# Designing a minibinder for L-2-amino-thiazoline-4-carboxylic acid hydrolase

A lone loop tyrosine stands beside an otherwise helical site on the target, bacterial L-2-amino-thiazoline-4-carboxylic acid hydrolase. A 67-residue minibinder meets this site with its first and third helices. Every structure and binding effect here is computed rather than measured.

Target sequence: MSGVHKDFHGAISCAFQFLDERYGIDVLDEFLEQVGKNCYRELIFKINQDGLLAIEEYWNRIFTLEDGEFKIDRDEDSITLELKRCPAISHLLEVGYPVYRDFCRQTRMINSIIAKETGLEYTVESQQNKACCIQKFWRRK

Starting binder, the first running best: PNYIEDSKELFGLFKEFFPDFEGMDEALETAEEAIEEHPDAAITIILNLLTFIIAELSDDDDDDDDD

Folding the sequences together gives this model.
Amino acid sequence: MSGVHKDFHGAISCAFQFLDERYGIDVLDEFLEQVGKNCYRELIFKINQDGLLAIEEYWNRIFTLEDGEFKIDRDEDSITLELKRCPAISHLLEVGYPVYRDFCRQTRMINSIIAKETGLEYTVESQQNKACCIQKFWRRK
Amino acid sequence: PNYIEDSKELFGLFKEFFPDFEGMDEALETAEEAIEEHPDAAITIILNLLTFIIAELSDDDDDDDDD
């Protein structure tokens, strides 16, 4: 589709590396917290309105648009994403852009903030070197 | 620490990735002026600018899905 969208991941990877190397991991974490709180407000609102269905719609949209390989399983209390090929990491490797050593930190930090703001729990198990992960949101008891 | 040079280096990368991003030069100039006046807030200013750019790129991406 657009080369601008895929270049976004390259710019982000470079920014993470810059912040970590120049100012330290605490500054990168501060940045990721800002992103989660300020750049995902519409998603947070939709989850608070529609529950886990909003997450399913969001994951389907973004990973279909980016031609990821994935499966989503949702029931009343939880939603699980199996991302078999992360399109962001795969693109960076294909074009030879640097991949920040903990690129998936953004996923852990941002989605943990989203979960906190929506009363959900969140976990991710990622294998960055294989461009895959398993992510889950679920309802607190 | 030279935060103005840091800002030029970091956001120069974004200008290189997104040469058609409207207002990047103006935002960077505003941030550099703010850093000059408030060097003790330089990191905060840099993070705020970076967050702004990401928000604008995400909005534009969502708005431009239809071509």

## L10A, F17K and F18M

Is predicted binding lower or higher after L10A, F17K and F18M?

Much lower, and the complex cannot be modelled reliably. Binder Leu10 originally rests against target Ala15 and Phe18, while binder Phe17 and Phe18 cover the surface around target Ala11. Shrinking one side chain and charging another probably spoils this nonpolar cover.

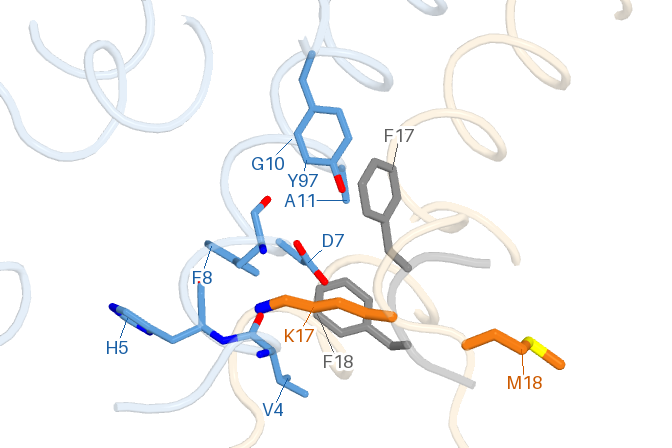
F17K and F18M, with old side chains gray, new ones orange, and target residues including Asp7, Phe8 and Tyr97 blue. In every panel, a dashed line is a polar contact in that particular model; a bond that most other predictions lack is treated as absent in the text.

## E9S, F17K, I43W and T51Y

Does the E9S, F17K, I43W, T51Y design gain or lose predicted affinity?

It loses heavily, with no dependable placement. The mutations remove binder Glu9, which forms a salt bridge with target Arg22, and charge position 17. They may also crowd target Val27 and Gln34, the neighbors of binder Ile43 and Thr51.

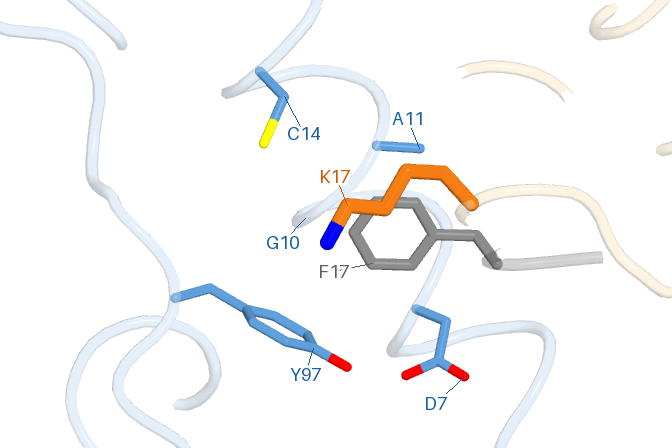
F17K near target Gly10, Ala11, Cys14 and Tyr97.

## L47F, D63E and D67N

How should L47F, D63E and D67N rank against the running best?

Far below it in predicted binding, with the pose uncertain. Binder Leu47 nestles among target Leu19, Val27, Glu30 and Phe31, whereas neither tail aspartate holds a lasting contact. An oversized ring at 47 is the likeliest cause.

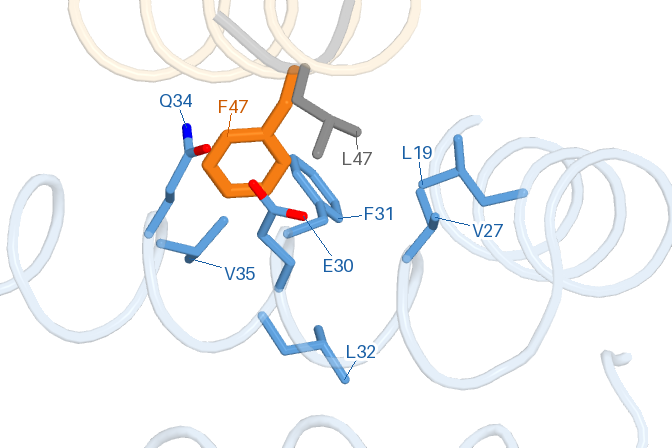
L47F among target Leu19, Val27, Glu30 and Phe31.

## F17R, I46V and D61Q

Which word fits modelled binding after F17R, I46V and D61Q: stronger or weaker?

Weaker by far, and no trustworthy pose emerges. Binder Ile46 and Asp61 make little or no contact beforehand, but Phe17 lies over target Gly10, Ala11, Cys14 and Tyr97. Small residues leave room for a flat ring, which charged, flexible arginine probably replaces poorly.

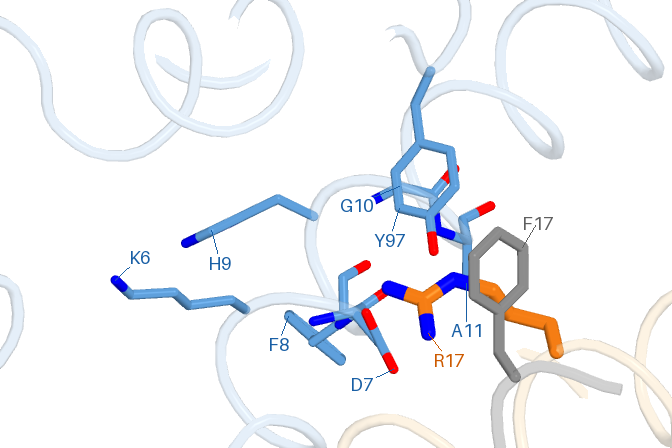
F17R near target Asp7, Gly10, Ala11 and Tyr97.

## Y3F, F17L and L47I

Do Y3F, F17L and L47I lower or raise predicted binding?

They lower it sharply, leaving the pose unresolved. Binder Tyr3, beside target Tyr23, loses its hydroxyl, position 17 loses its ring, and position 47 branches closer to the backbone. All the replacements are hydrophobic, which suggests that shape matters too.

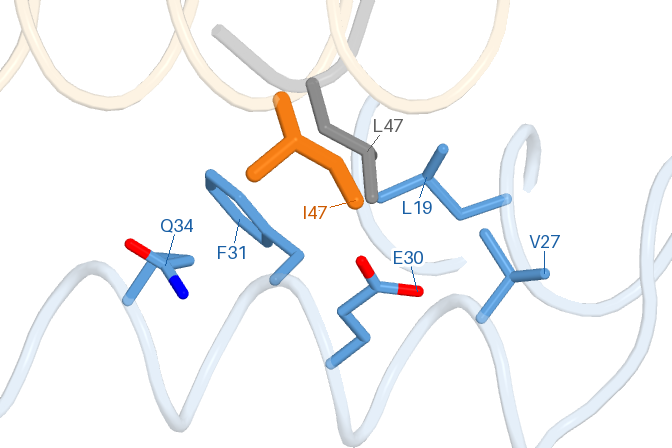
L47I among target Leu19, Val27 and Phe31.

## F17D, L47K and D61T

Is affinity expected to be gained or lost with F17D, L47K and D61T?

Lost, by a wide margin, with no reliable complex. Charges replace binder Phe17 and Leu47, which cover largely nonpolar patches around target Ala11 and Phe31. Burying a charge without a partner is costly, a plausible explanation here.

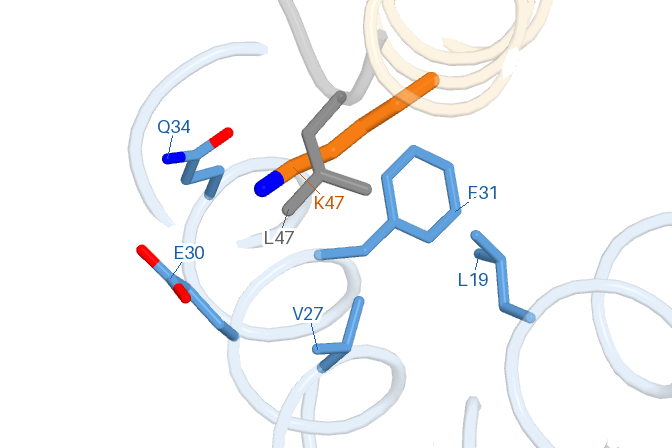
L47K near target Leu19, Val27, Glu30 and Phe31.

## I46F, T51S and D65M

Where does the I46F, T51S, D65M design rank in predicted binding?

Far below the running best. Binder Ile46 originally grazes target Tyr23, and binder Thr51 hydrogen-bonds to target Gln34. Serine keeps a hydroxyl but gives up a methyl group, while phenylalanine adds bulk. Without a credible new pose, the cause stays open.

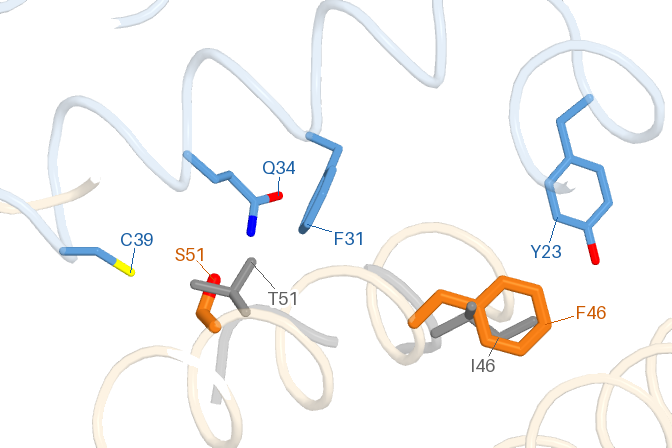
T51S and I46F with target Tyr23, Phe31 and Gln34.

## T51W, I54L, D61Y and D62E

Is computed binding stronger or weaker with T51W, I54L, D61Y and D62E?

Much weaker, and the binder's placement is uncertain. Tryptophan replaces the small side chain that hydrogen-bonds to target Gln34, and leucine reshapes the one against target Phe8, Ile12 and Phe31. Either could unseat the binder's third helix.

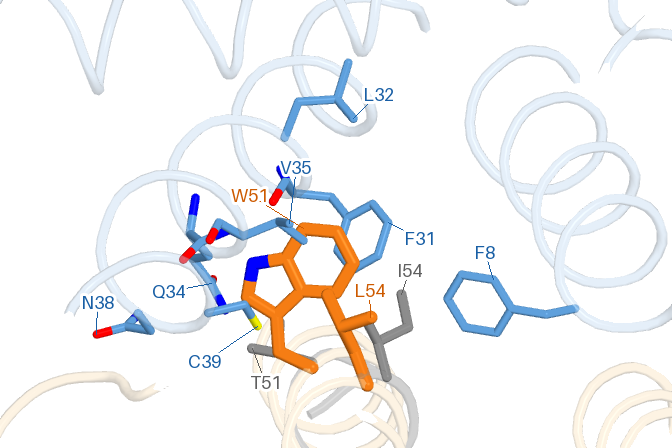
T51W and I54L near target Phe8, Phe31 and Gln34.

## L13M, F14I and L50Y

Is predicted binding lower or higher after L13M, F14I and L50Y?

Far lower, without a convincing pose. Binder Phe14 and Leu50 both meet target Ala15 in the running best, while binder Leu13 only brushes target Cys14. Losing a ring at 14 and adding a polar-tipped one at 50 may upset this close packing.

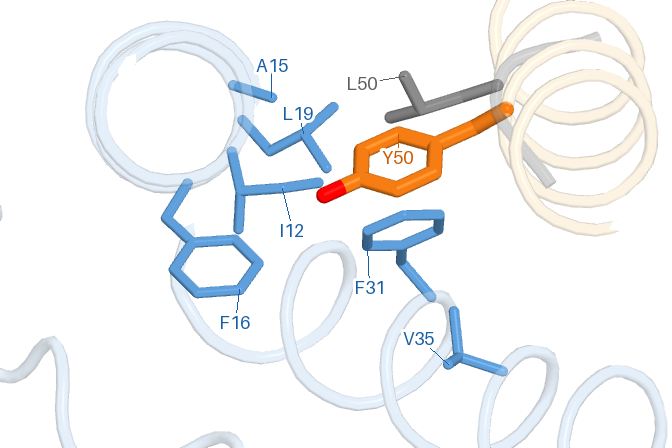
L50Y among target Ile12, Ala15, Leu19 and Phe31.

## L13I, A55E and D67N

Does the L13I, A55E, D67N design gain or lose predicted affinity?

It gains, and becomes the running best. Binder Ile13 now sits against target Cys14. Binder Glu55 meets target Cys39, which alanine hardly reached, and forms a salt bridge with target Arg41. Binder Asn67 just grazes target His5. The charge pair and closer packing plausibly help, though no mutation is tested alone.

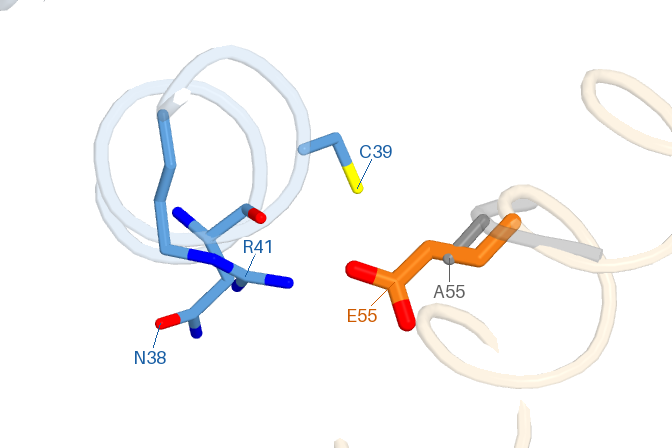
A55E beside target Asn38, Cys39 and Arg41.

## F14Y, I46L, L57N and D64E

How should F14Y, I46L, L57N and D64E rank against the running best?

Far below it in modelled binding, with no secure pose. Binder Phe14 contacts target Ala11 and Ala15, and binder Leu57 contacts target Phe8, so the new polar groups probably face nonpolar surfaces. I46L also reshapes the side chain against target Tyr23.

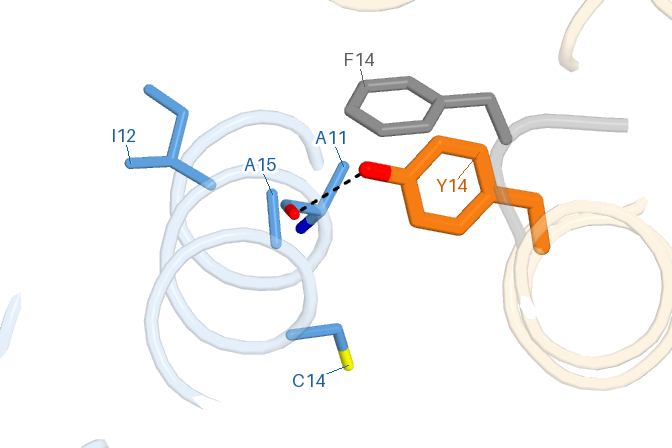
F14Y near target Ala11, Ile12 and Ala15.

## D40L, T44S and E55P

Which describes predicted binding after D40L, T44S and E55P: stronger or weaker?

Much weaker, and the bound arrangement is unclear. Binder Asp40 and Thr44 make little or no contact beforehand. Proline at 55 removes the partner of target Arg41 and lacks the backbone hydrogen that a helix needs, making it the leading suspect.

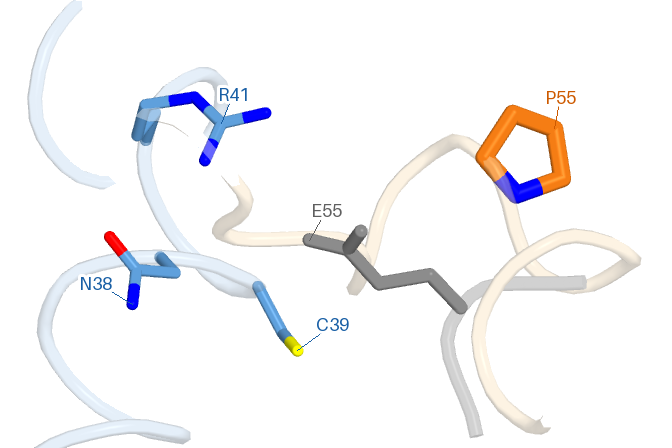
E55P beside target Asn38, Cys39 and Arg41.

## E55G, L57A and D63E

Do E55G, L57A and D63E lower or raise computed binding?

They lower it. Binder Gly55 loses touch with target Cys39 and Arg41, binder Ala57 still meets target Phe8, and position 63 remains disengaged. The missing salt bridge may explain the drop, although glycine's flexibility and alanine's smaller surface could contribute.

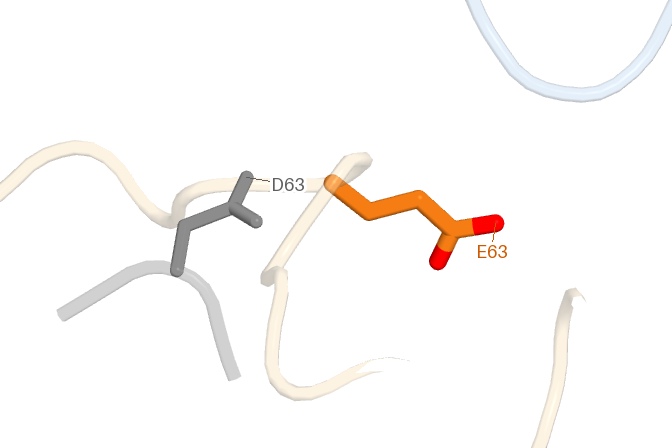
D63E, with no target residue near enough to draw.

## F14I, L47K, I54Y and S58I

Is predicted affinity gained or lost with F14I, L47K, I54Y and S58I?

A great deal is lost, and the binder shifts. Its Ile14 leaves target Ala11 and Ala15, and its Lys47 moves from target Leu19 and Val27 toward Gln34 and Val35. Binder Tyr54 keeps target Phe8 but loses Ile12 and Phe31. New contacts, including binder Ile58 with target His5, apparently cannot compensate for the disrupted hydrophobic center.

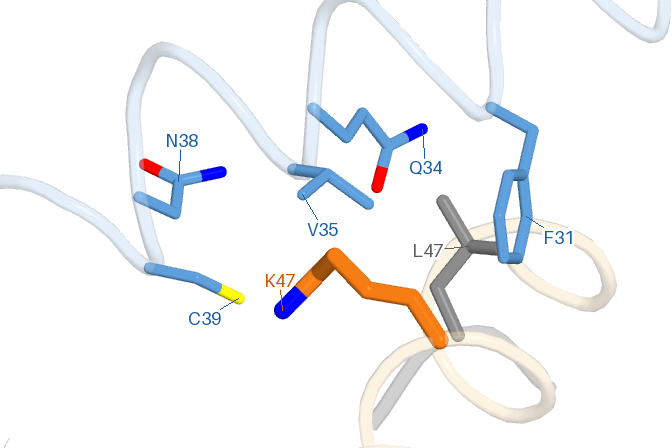
L47K near target Phe31, Gln34 and Val35.

## Y3R, E9I and E55Y

Where do Y3R, E9I and E55Y place the design in predicted binding?

Far below the running best, with no dependable pose. Binder Glu9 and Glu55 pair with target Arg22 and Arg41, and neither replacement can form a salt bridge. Exchanging the ring beside target Tyr23 for arginine may add to the cost.

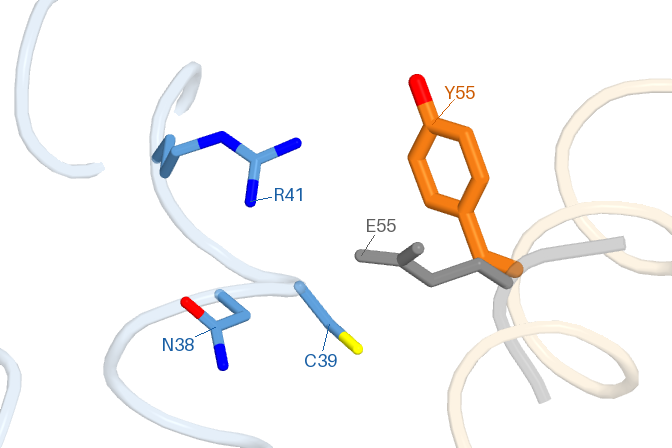
E55Y beside target Asn38, Cys39 and Arg41.

## F18L, T44S, F52K and S58Q

Is modelled binding stronger or weaker with F18L, T44S, F52K and S58Q?

Stronger, so all four mutations enter the running best. Binder Leu18 keeps the contacts with target Asp7 and Phe8, binder Ser44 still skims target Glu30, and binder Lys52 has no lasting partner. Position 58 now brushes target Cys39 and Tyr40 instead of Phe8.

These local changes explain little. Elsewhere, binder Ile13, Phe14 and Leu50 gain target Ala11, Ile12 and Leu19, respectively. This closer seating may outweigh the loss of binder Asn48's hydrogen bond to target Gln34 and binder Phe17's contact with target Asp7.

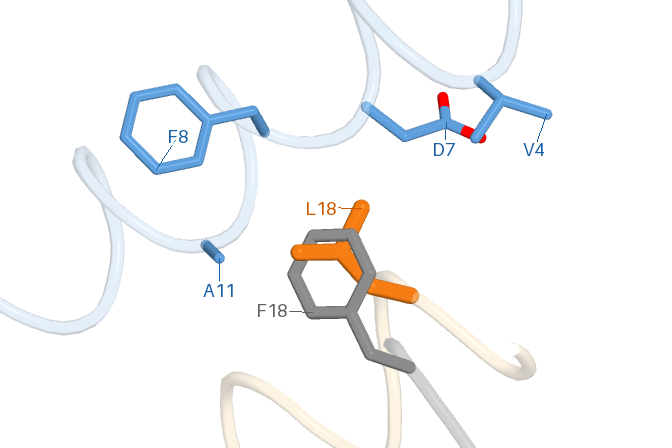
F18L near target Val4, Asp7, Phe8 and Ala11.

## F14M, F17I, I46T and D65S

Is predicted binding lower or higher after F14M, F17I, I46T and D65S?

Much lower, with a shifted pose. Binder Met14 loses target Ile12 and Ala15, and binder Thr46 releases target Tyr23, whose hydrogen bond with binder Asp6 also disappears. Binder Ile17 keeps the ring's neighbors, though it may fit them less well.

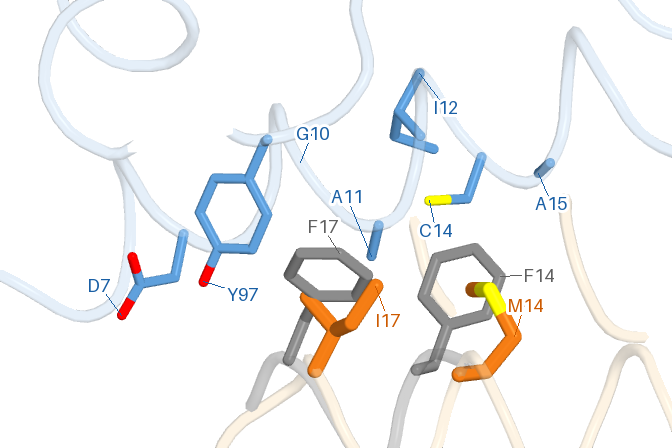
F17I and F14M near target Ala11, Cys14, Ala15 and Tyr97.

## E9T, T51I and E55P

Does the E9T, T51I, E55P design gain or lose predicted affinity?

It loses heavily. Binder Thr9 retains the contact with target Phe18, but binder Ile51 trades a hydrogen bond for packing against target Phe31, Gln34 and Val35. Binder Pro55 reaches target Cys39 but cannot pair with Arg41. Lost polar interactions and helix strain probably outweigh the added packing.

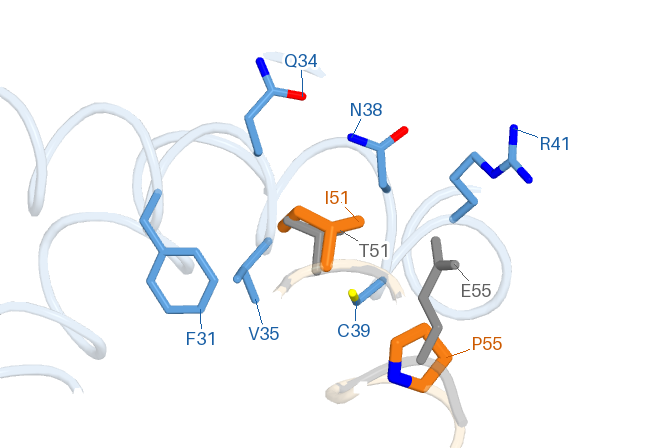
T51I and E55P near target Gln34, Cys39 and Arg41.

## L10R, I46W, L47F and N48D

How should L10R, I46W, L47F and N48D rank against the running best?

Far below it in predicted binding, and in a different pose. Position 10 leaves target Ala15 and Phe18, its arginine hydrogen-bonding to target Tyr40. Binder Phe47 lands on the patch around target Tyr97, while binder Trp46 and Asp48 find no stable partners. Added charge and bulk probably disfavor the original fit.

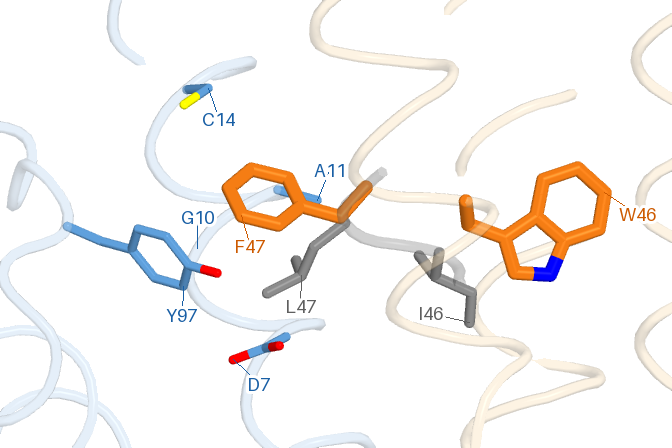
L47F and I46W with target Gly10, Ala11, Cys14 and Tyr97.

## What this target wants from a binder

The best design overall carries L13I, F18L, T44S, F52K, A55E, S58Q and D67N, and is predicted to bind better than the start, with a confidently modelled interface.

Final binder: PNYIEDSKELFGIFKEFLPDFEGMDEALETAEEAIEEHPDAAISIILNLLTKIIEELQDDDDDDDDN

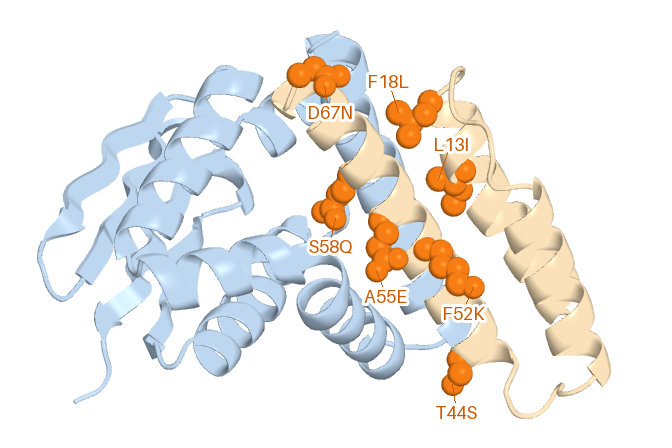
The final complex, with the target pale blue, the binder pale orange and side chains that differ from the start as orange spheres.

Because the mutations come in groups, each positional preference is an inference. The predictions favor a closely fitted hydrophobic center. Binder Leu10, Ile13, Phe14 and Phe17 cover the target helix bearing Ala11, Cys14 and Ala15, and leucine serves at binder position 18. Binder Leu47 and Leu50 meet target Leu19 and Phe31, binder Ile43 and Ile46 meet target Tyr23, and binder Ile54 and Leu57 meet target Phe8.

Around that center, the predictions favor matched polar partners: binder Asp6 for target Arg22 and Tyr23, binder Thr51 for target Gln34, and binder Glu55 for target Arg41. They disfavor new charges or larger rings in the center, replacement of binder Phe14 or Phe17, and proline or glycine at binder position 55.